Substitutions in a nanobody against a glutamine amidotransferase domain

The target is a CobB/CobQ-like glutamine amidotransferase domain-containing protein from Alphaproteobacteria.

Target sequence: MIFLPGGYPELHAAKLSAATTFRASMQAAAAKGVQIYGECGGYMTLGNTLTDADGVSHKMLGLLPLDTSFAKRKLHLGYRTVTAASGPFIGKYAAHEFHYATTTAAKGTPLFAATDAEGNSLGTFGLINGTTCGSFAHLIEML

Starting nanobody, the first template, numbered sequentially: QVQLVESGGGLVQPGRSLRLSCAASGYDLSIFIVAWYRQAPGKQRELVASIAINGITYYADSVKGRFTISRDNGKNTVYLQMNSLKPEDTAVYYCNVLGNGYWGQGTQVTVSS

Backbone model:
Amino acid sequence: MIFLPGGYPELHAAKLSAATTFRASMQAAAAKGVQIYGECGGYMTLGNTLTDADGVSHKMLGLLPLDTSFAKRKLHLGYRTVTAASGPFIGKYAAHEFHYATTTAAKGTPLFAATDAEGNSLGTFGLINGTTCGSFAHLIEML
Amino acid sequence: QVQLVESGGGLVQPGRSLRLSCAASGYDLSIFIVAWYRQAPGKQRELVASIAINGITYYADSVKGRFTISRDNGKNTVYLQMNSLKPEDTAVYYCNVLGNGYWGQGTQVTVSS
Repeated sequence: MIFLPGGYPELHAAKLSAATTFRASMQAAAAKGVQIYGECGGYMTLGNTLTDADGVSHKMLGLLPLDTSFAKRKLHLGYRTVTAASGPFIGKYAAHEFHYATTTAAKGTPLFAATDAEGNSLGTFGLINGTTCGSFAHLIEML
Repeated sequence: QVQLVESGGGLVQPGRSLRLSCAASGYDLSIFIVAWYRQAPGKQRELVASIAINGITYYADSVKGRFTISRDNGKNTVYLQMNSLKPEDTAVYYCNVLGNGYWGQGTQVTVSS
């Protein structure tokens, strides 16, 4: 399994976009059926494009049909319950979300269904595409 | 079930070219990574090339510089242009989307003098 942890992809978007050896290795791993999970910053790195705070769009890995942006910063903060029927984290998990990104496009199959701490539905959350998946959730524990 | 159909294979002399096509019905290729694989007799299926959702490409070292993968989302089709073909390229060629457990029949490519 390849795990991409959280980070600040918007501060390093040009460097990530130019990292041809990293992109080639990740694309080859995905094509060979290696399990890949991206957490928060790692999730955005797996996507199509990331727009930085200056409004400049950068190509990411192109492994998930996800576009994200920091041009219109919005705080997403809170505890979540996430549930998945497929992927590496089947079941129900306590999770935390903390970032300032907005999702401008997310296509294909969601990874999780999510609820807030009060049990209100937050709809679908994350994406899965073959053996590549990710979400904004920092998974805390299985419930 | 996703059904992908490979076509464009054939018998050619070394140094010649072929263009393979990968078509899908009922399945939007634009939101998936699509890859070409090949399997020679007695060998395991190997990755040849892939194209990411945003158009970034990968090639195995044995084909880099000779093969080009491309996609046409308007036709829901992915292509493999194979130039400067060698006898070692002889195989059944398959396309697939990542994570799909179903394999089509493939298309035979034979490079022989």

All structures and effects on binding described here are computed predictions, not measurements.

The binder's Leu98, in CDR3, rests against the target's Ala30 and Ala31. Is binding preserved with glycine in place of Leu98?

Result: Preserved and improved, the prediction says. Gly98 only grazes the target's Ala30, Gly130 and Thr131, while the binder's Ile33 shifts from Leu63 to Gln27 on the target. Leucine may be too bulky here. This variant becomes the template.

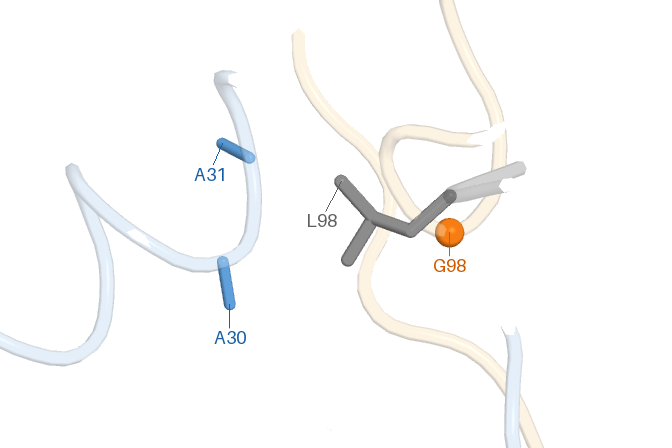
Glycine in place of Leu98 near the target's Ala30 and Ala31, with old side chains gray, new ones orange and target residues blue. These views use one predicted model apiece and draw its polar contacts as dashes; the discussion ignores those that don't recur across predictions.

The binder's Ile31, in CDR1, touches the target's Pro65 and hydrogen-bonds through its backbone to Asn129. Its Ile56, in CDR2, lies against the target's Arg23 and Lys59, with a backbone bond to Gln27. Where does a variant with arginine in place of Ile31 and histidine in place of Ile56 stand?

Result: Far behind the template in predicted binding, with no reliable placement on the target. Both substitutions remove hydrophobic surface near basic target residues, but either could be responsible.

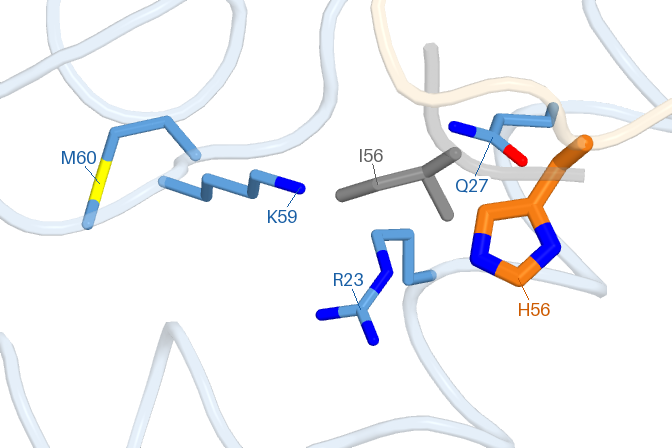
Histidine in place of Ile56, with the target's Arg23, Gln27, Lys59 and Met60.

The binder's Ile53, in CDR2, nestles against the target's Asn48 and the stretch from Gly62 to Pro65, bonding backbone to backbone with Gly62. How would methionine in place of Ile53 fare?

Result: Likely worse than the template. The modelled arrangement is too uncertain to read contacts from, though a flexible chain may suit this loop less well than compact isoleucine.

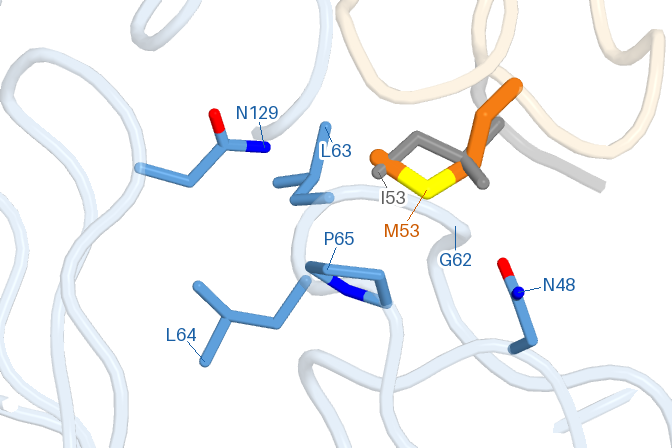
Methionine in place of Ile53, with the target's Asn48 and Gly62 to Pro65.

The binder's Gly98 skims the target's Ala30, Gly130 and Thr131. Is asparagine in place of Gly98 harmful or helpful?

Result: Neither; it is predicted to be roughly neutral, and glycine stays. Asn98 hydrogen-bonds to the backbone and side chain of the target's Asn129 and touches Gly130. Those bonds may only repay the cost of stripping water from the amide.

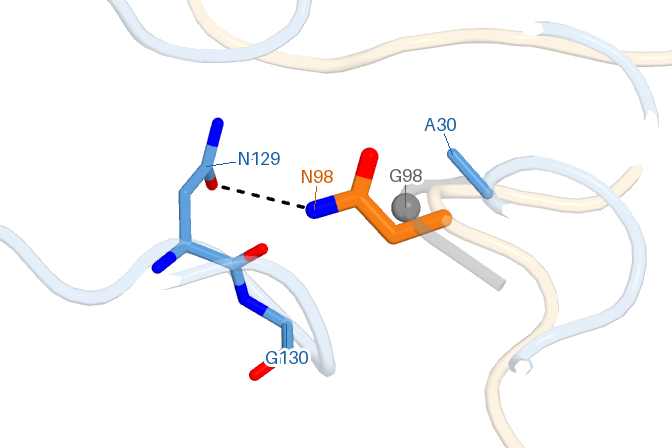
Asparagine in place of Gly98, with the target's Ala30, Asn129 and Gly130.

In the binder's CDR2, Ile51 makes no lasting contact, while Ile56 meets the target's Arg23, Lys59 and Gln27. Is binding preserved with tyrosine in place of Ile51 and phenylalanine in place of Ile56?

Result: Preserved and improved in the prediction. Tyr51 brushes the target's Gln27, and Phe56 keeps the same partners. The binder's Ser50 gains a backbone bond to Gln27, and its Tyr58 now leans on that residue. An aromatic ring may suit the long, cationic side chains of Arg23 and Lys59, although this pair cannot apportion credit. Both substitutions enter the template.

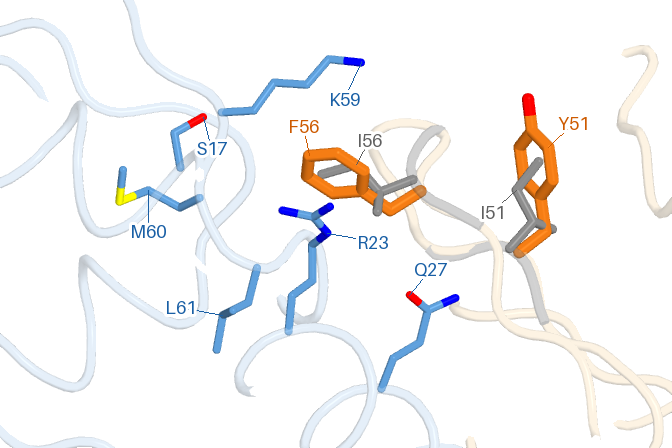
Tyrosine in place of Ile51 and phenylalanine in place of Ile56, with the target's Arg23, Gln27 and Lys59.

The binder's Ile53 covers the target's Gly62 to Pro65, and its Gly99, in CDR3, lightly meets target residues Ala30 to Gly33. Where does a variant with glutamine in place of Ile53 and asparagine in place of Gly99 stand?

Result: Far behind the template, as computed, and without a trustworthy bound structure. A polar amide may suit the largely nonpolar loop poorly, but Asn99 could also be at fault.

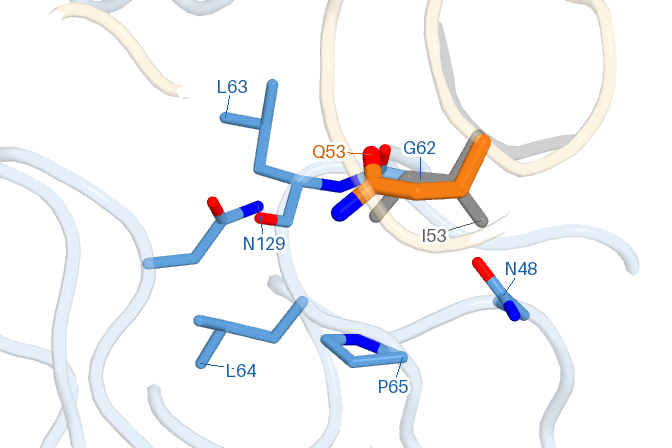
Glutamine in place of Ile53, with the target's Gly62 to Pro65.

The binder's Phe56 lies against the target's Arg23 and Lys59 and makes a backbone bond to Gln27. Were the binder to carry leucine in place of Phe56, how would it fare?

Result: Likely worse than the template. Leu56 retains every partner, so the difference may lie in the ring's broad face and its attraction to positive charges.

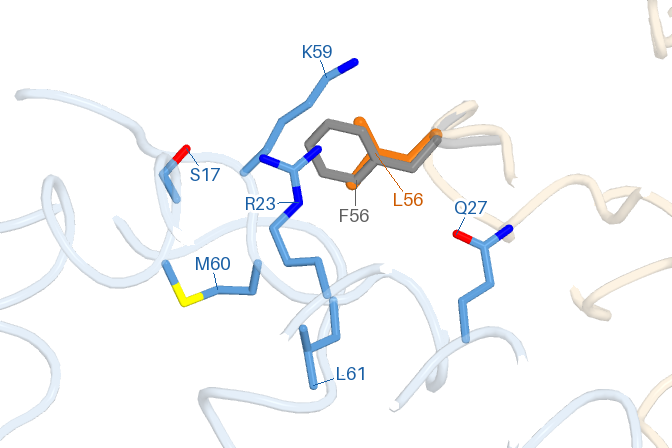
Leucine in place of Phe56, with the target's Arg23, Gln27 and Lys59.

The binder's Ile53 sits on the target's Gly62, Leu63, Leu64 and Pro65. Is phenylalanine in place of Ile53 harmful or helpful?

Result: Very harmful, by prediction. No dependable complex emerges; the rigid ring may be too large for the site.

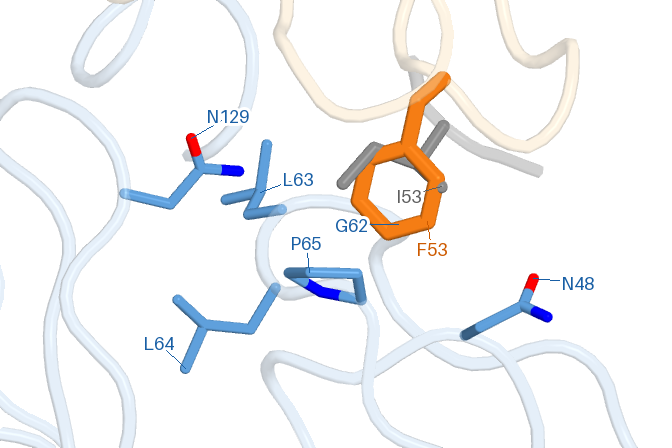
Phenylalanine in place of Ile53, with the target's Gly62 to Pro65.

With Tyr51 and Phe56 now in the template, the binder's Ile53 still holds that same target loop. Is binding preserved with methionine in place of Ile53?

Result: No, predicted binding is reduced. Met53 keeps the bond to the target's Gly62 and all four neighbours, so the contacts do not explain the loss. Isoleucine's branched shape may matter.

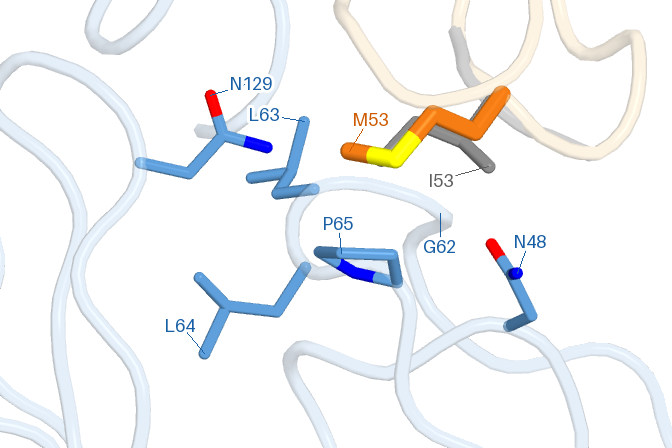
Methionine in place of Ile53, beside the target's Gly62, Leu63, Leu64 and Pro65.

The binder's Gly99 grazes the target's Ala30 to Gly33. Where does a variant with serine in place of Gly99 stand?

Result: Level with the template in predicted binding, so glycine stays. Ser99 touches the target's Ala31 and hydrogen-bonds to the backbones of Ala30 and Thr131 and to the Thr131 side chain. These bonds may simply replace ones to water.

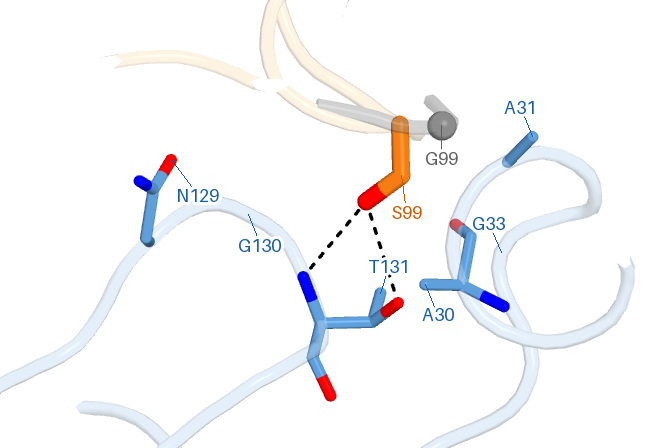
Serine in place of Gly99, with the target's Ala30, Ala31 and Thr131.

The binder's Gly98 has only faint contact with the target's Ala30, Gly130 and Thr131. How would alanine in place of Gly98 fare?

Result: Likely far better than the template, which this variant replaces. Ala98 only brushes the target's Ala30, Ala31 and Gly130. The binder's Phe32 even loses contact with target Asn129, and its Tyr37 loses a bond to the backbone of target Lys32. Contacts thus do not explain the gain; a methyl group may steady the backbone without leucine's crowding.

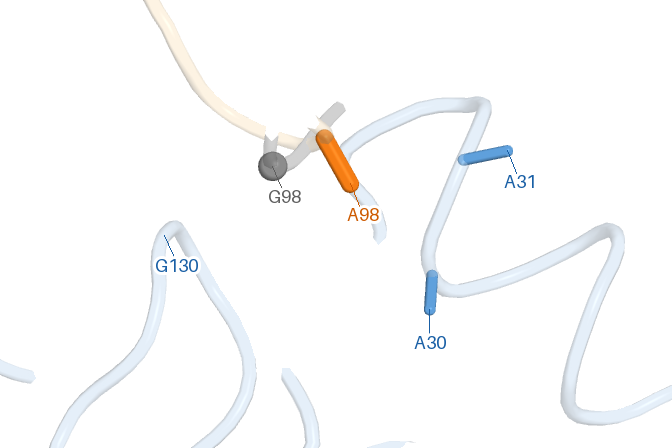
Alanine in place of Gly98, with the target's Ala30, Ala31 and Gly130.

The binder's Tyr51 just reaches the target's Gln27. Is arginine in place of Tyr51 harmful or helpful?

Result: It is predicted to be very harmful. Arg51 makes the same faint contact, and the binder's Phe32 and Ile53 gain contacts with the target's Asn129 and Asn48, respectively, which leaves the drop unexplained. Position 51 usually faces inward in nanobodies, so a charge might unsettle CDR2.

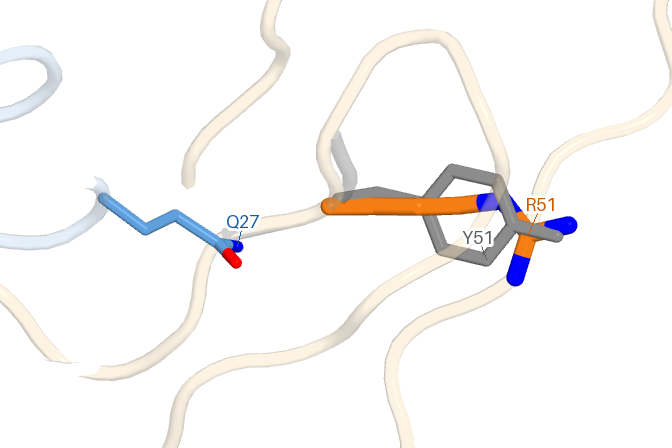
Arginine in place of Tyr51, with the target's Gln27.

In the template carrying Ala98, the binder's Ile53 again spans the target's Gly62 to Pro65. Is binding preserved with phenylalanine in place of Ile53?

Result: No, it is computed to be weaker. Phe53 keeps those contacts and reaches the target's Asn129, but the binder's Ser50 loses both bonds to target Gln27, and its Ile31 parts from target Lys107. Accommodating the ring seems to disturb its neighbours.

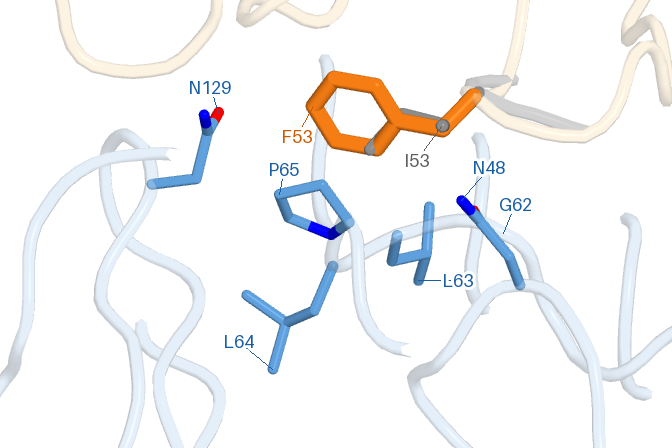
Phenylalanine in place of Ile53, with the target's Gly62 to Pro65 and Asn129.

Beside Ile53 and its target loop, the binder's Asn54 hydrogen-bonds to the backbones of the target's Asn48 and Met60, touches Gly62 and bonds through its own backbone to Lys59. Where does a variant with leucine in place of Ile53 and glutamine in place of Asn54 stand?

Result: Behind the template in the prediction. Leu53 exchanges the target's Leu63 for Asn48, while Gln54 keeps the bond to Asn48 but loses those to Met60 and Lys59. The longer amide may overshoot, though either substitution could contribute.

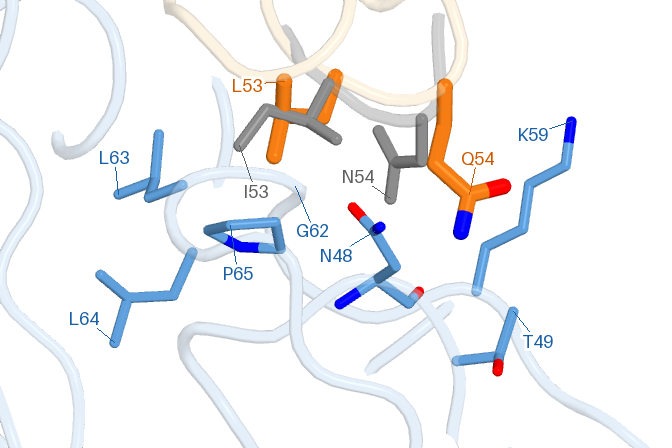
Leucine in place of Ile53 and glutamine in place of Asn54, with the target's Asn48, Lys59 and Gly62 to Pro65.

The binder's Thr57, in CDR2, skims the target's Gln27, while Ile53 covers the target's Gly62 to Pro65. How would leucine in place of Ile53 with asparagine in place of Thr57 fare?

Result: Likely far worse than the template. Asn57 still skims Gln27, but Leu53 misses the target's Leu63, and the binder's Ser50 loses both bonds to Gln27. CDR2 may sit less well, through either substitution or both.

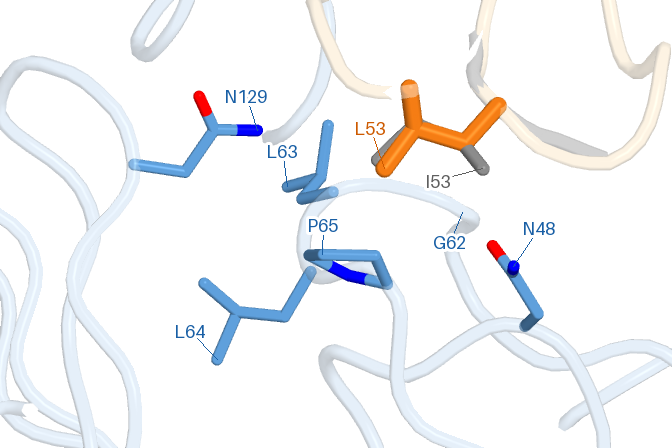
Leucine in place of Ile53, with the target's Gly62 to Pro65.

The binder's Tyr58, in CDR2, lies along a target helix at Ala24, Gln27 and Ala28. Is lysine in place of Tyr58 harmful or helpful?

Result: Harmful to predicted binding. Lys58 touches the same residues, but a thin, charged chain probably covers the alanines less well than a ring.

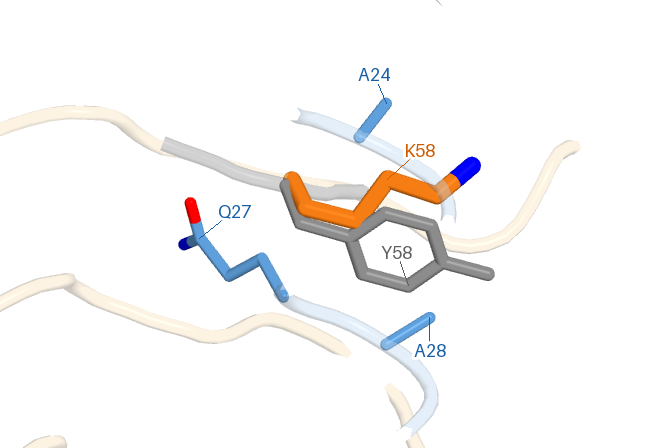
Lysine in place of Tyr58, with the target's Ala24, Gln27 and Ala28.

In CDR1, the binder's Ile31 meets the target's Pro65 and Lys107, with a backbone bond to Asn129, and its Ile33 touches the target's Leu63. Is binding preserved with tyrosine in place of Ile31 and leucine in place of Ile33?

Result: Yes, essentially preserved in the prediction, and the template is unchanged. Tyr31 keeps the same partners, Leu33 moves to the target's Gln27, Ala30 and Ala31, and the binder's Phe32 gains contact with target Asn129. The substitutions could each be neutral or could offset one another.

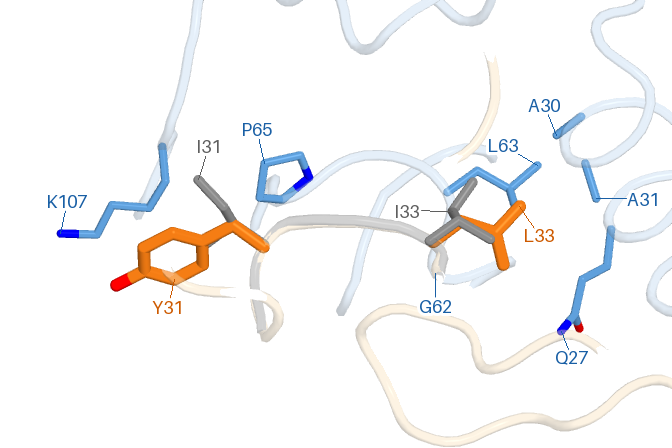
Tyrosine in place of Ile31 and leucine in place of Ile33, with the target's Gln27, Ala30, Ala31, Leu63, Pro65 and Lys107.

The template's Ile31 touches the target's Pro65, Lys107 and Asn129. Where does a variant with only tyrosine in place of Ile31 stand?

Result: Behind the template, as modelled. Tyr31 holds the target's Lys107 and Asn129 but loses Pro65. This suggests that Leu33 compensates in the paired variant, although it is untested alone.

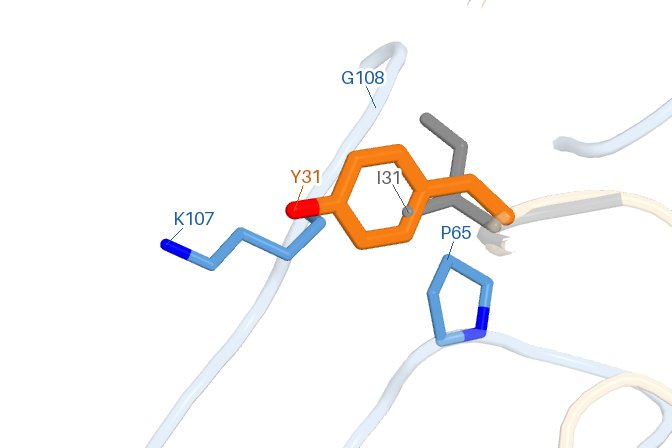
Tyrosine in place of Ile31, with the target's Pro65 and Lys107.

The best design carries tyrosine in place of Ile51, phenylalanine in place of Ile56 and alanine in place of Leu98. Its interface is confidently modelled, and its predicted binding is far better than the starting nanobody's.

Final sequence: QVQLVESGGGLVQPGRSLRLSCAASGYDLSIFIVAWYRQAPGKQRELVASYAINGFTYYADSVKGRFTISRDNGKNTVYLQMNSLKPEDTAVYYCNVAGNGYWGQGTQVTVSS

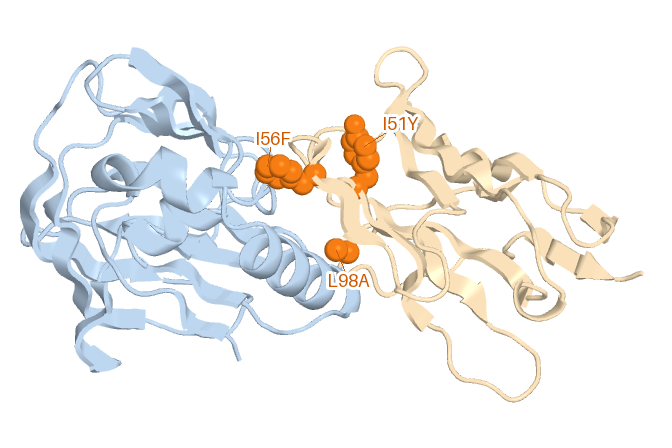
The whole final complex, with the target pale blue, the binder pale orange and side chains that differ from the start as orange spheres.

For this target, the predictions favor an interface centred on the binder's CDR2: branched, hydrophobic Ile53 on the target's Gly62 to Pro65, the short amide of Asn54 bonding to target backbone, and Ser50 bonding to target Gln27. They favor rings at binder position 56, against the target's Arg23 and Lys59, and at 58, over its Ala24 and Ala28. Around these, the binder's Ile31 covers target Pro65, and framework residues Tyr37 and Leu47 hold the helix near target Ala31.

At binder position 98 the predictions prefer small, nonpolar alanine, and extra hydrogen bonds at 98 or 99 bring no expected gain. They disfavor leucine at 98 or 56, positive charges at 51 or 58, tyrosine alone at 31, and every variant tried that gives up Ile53.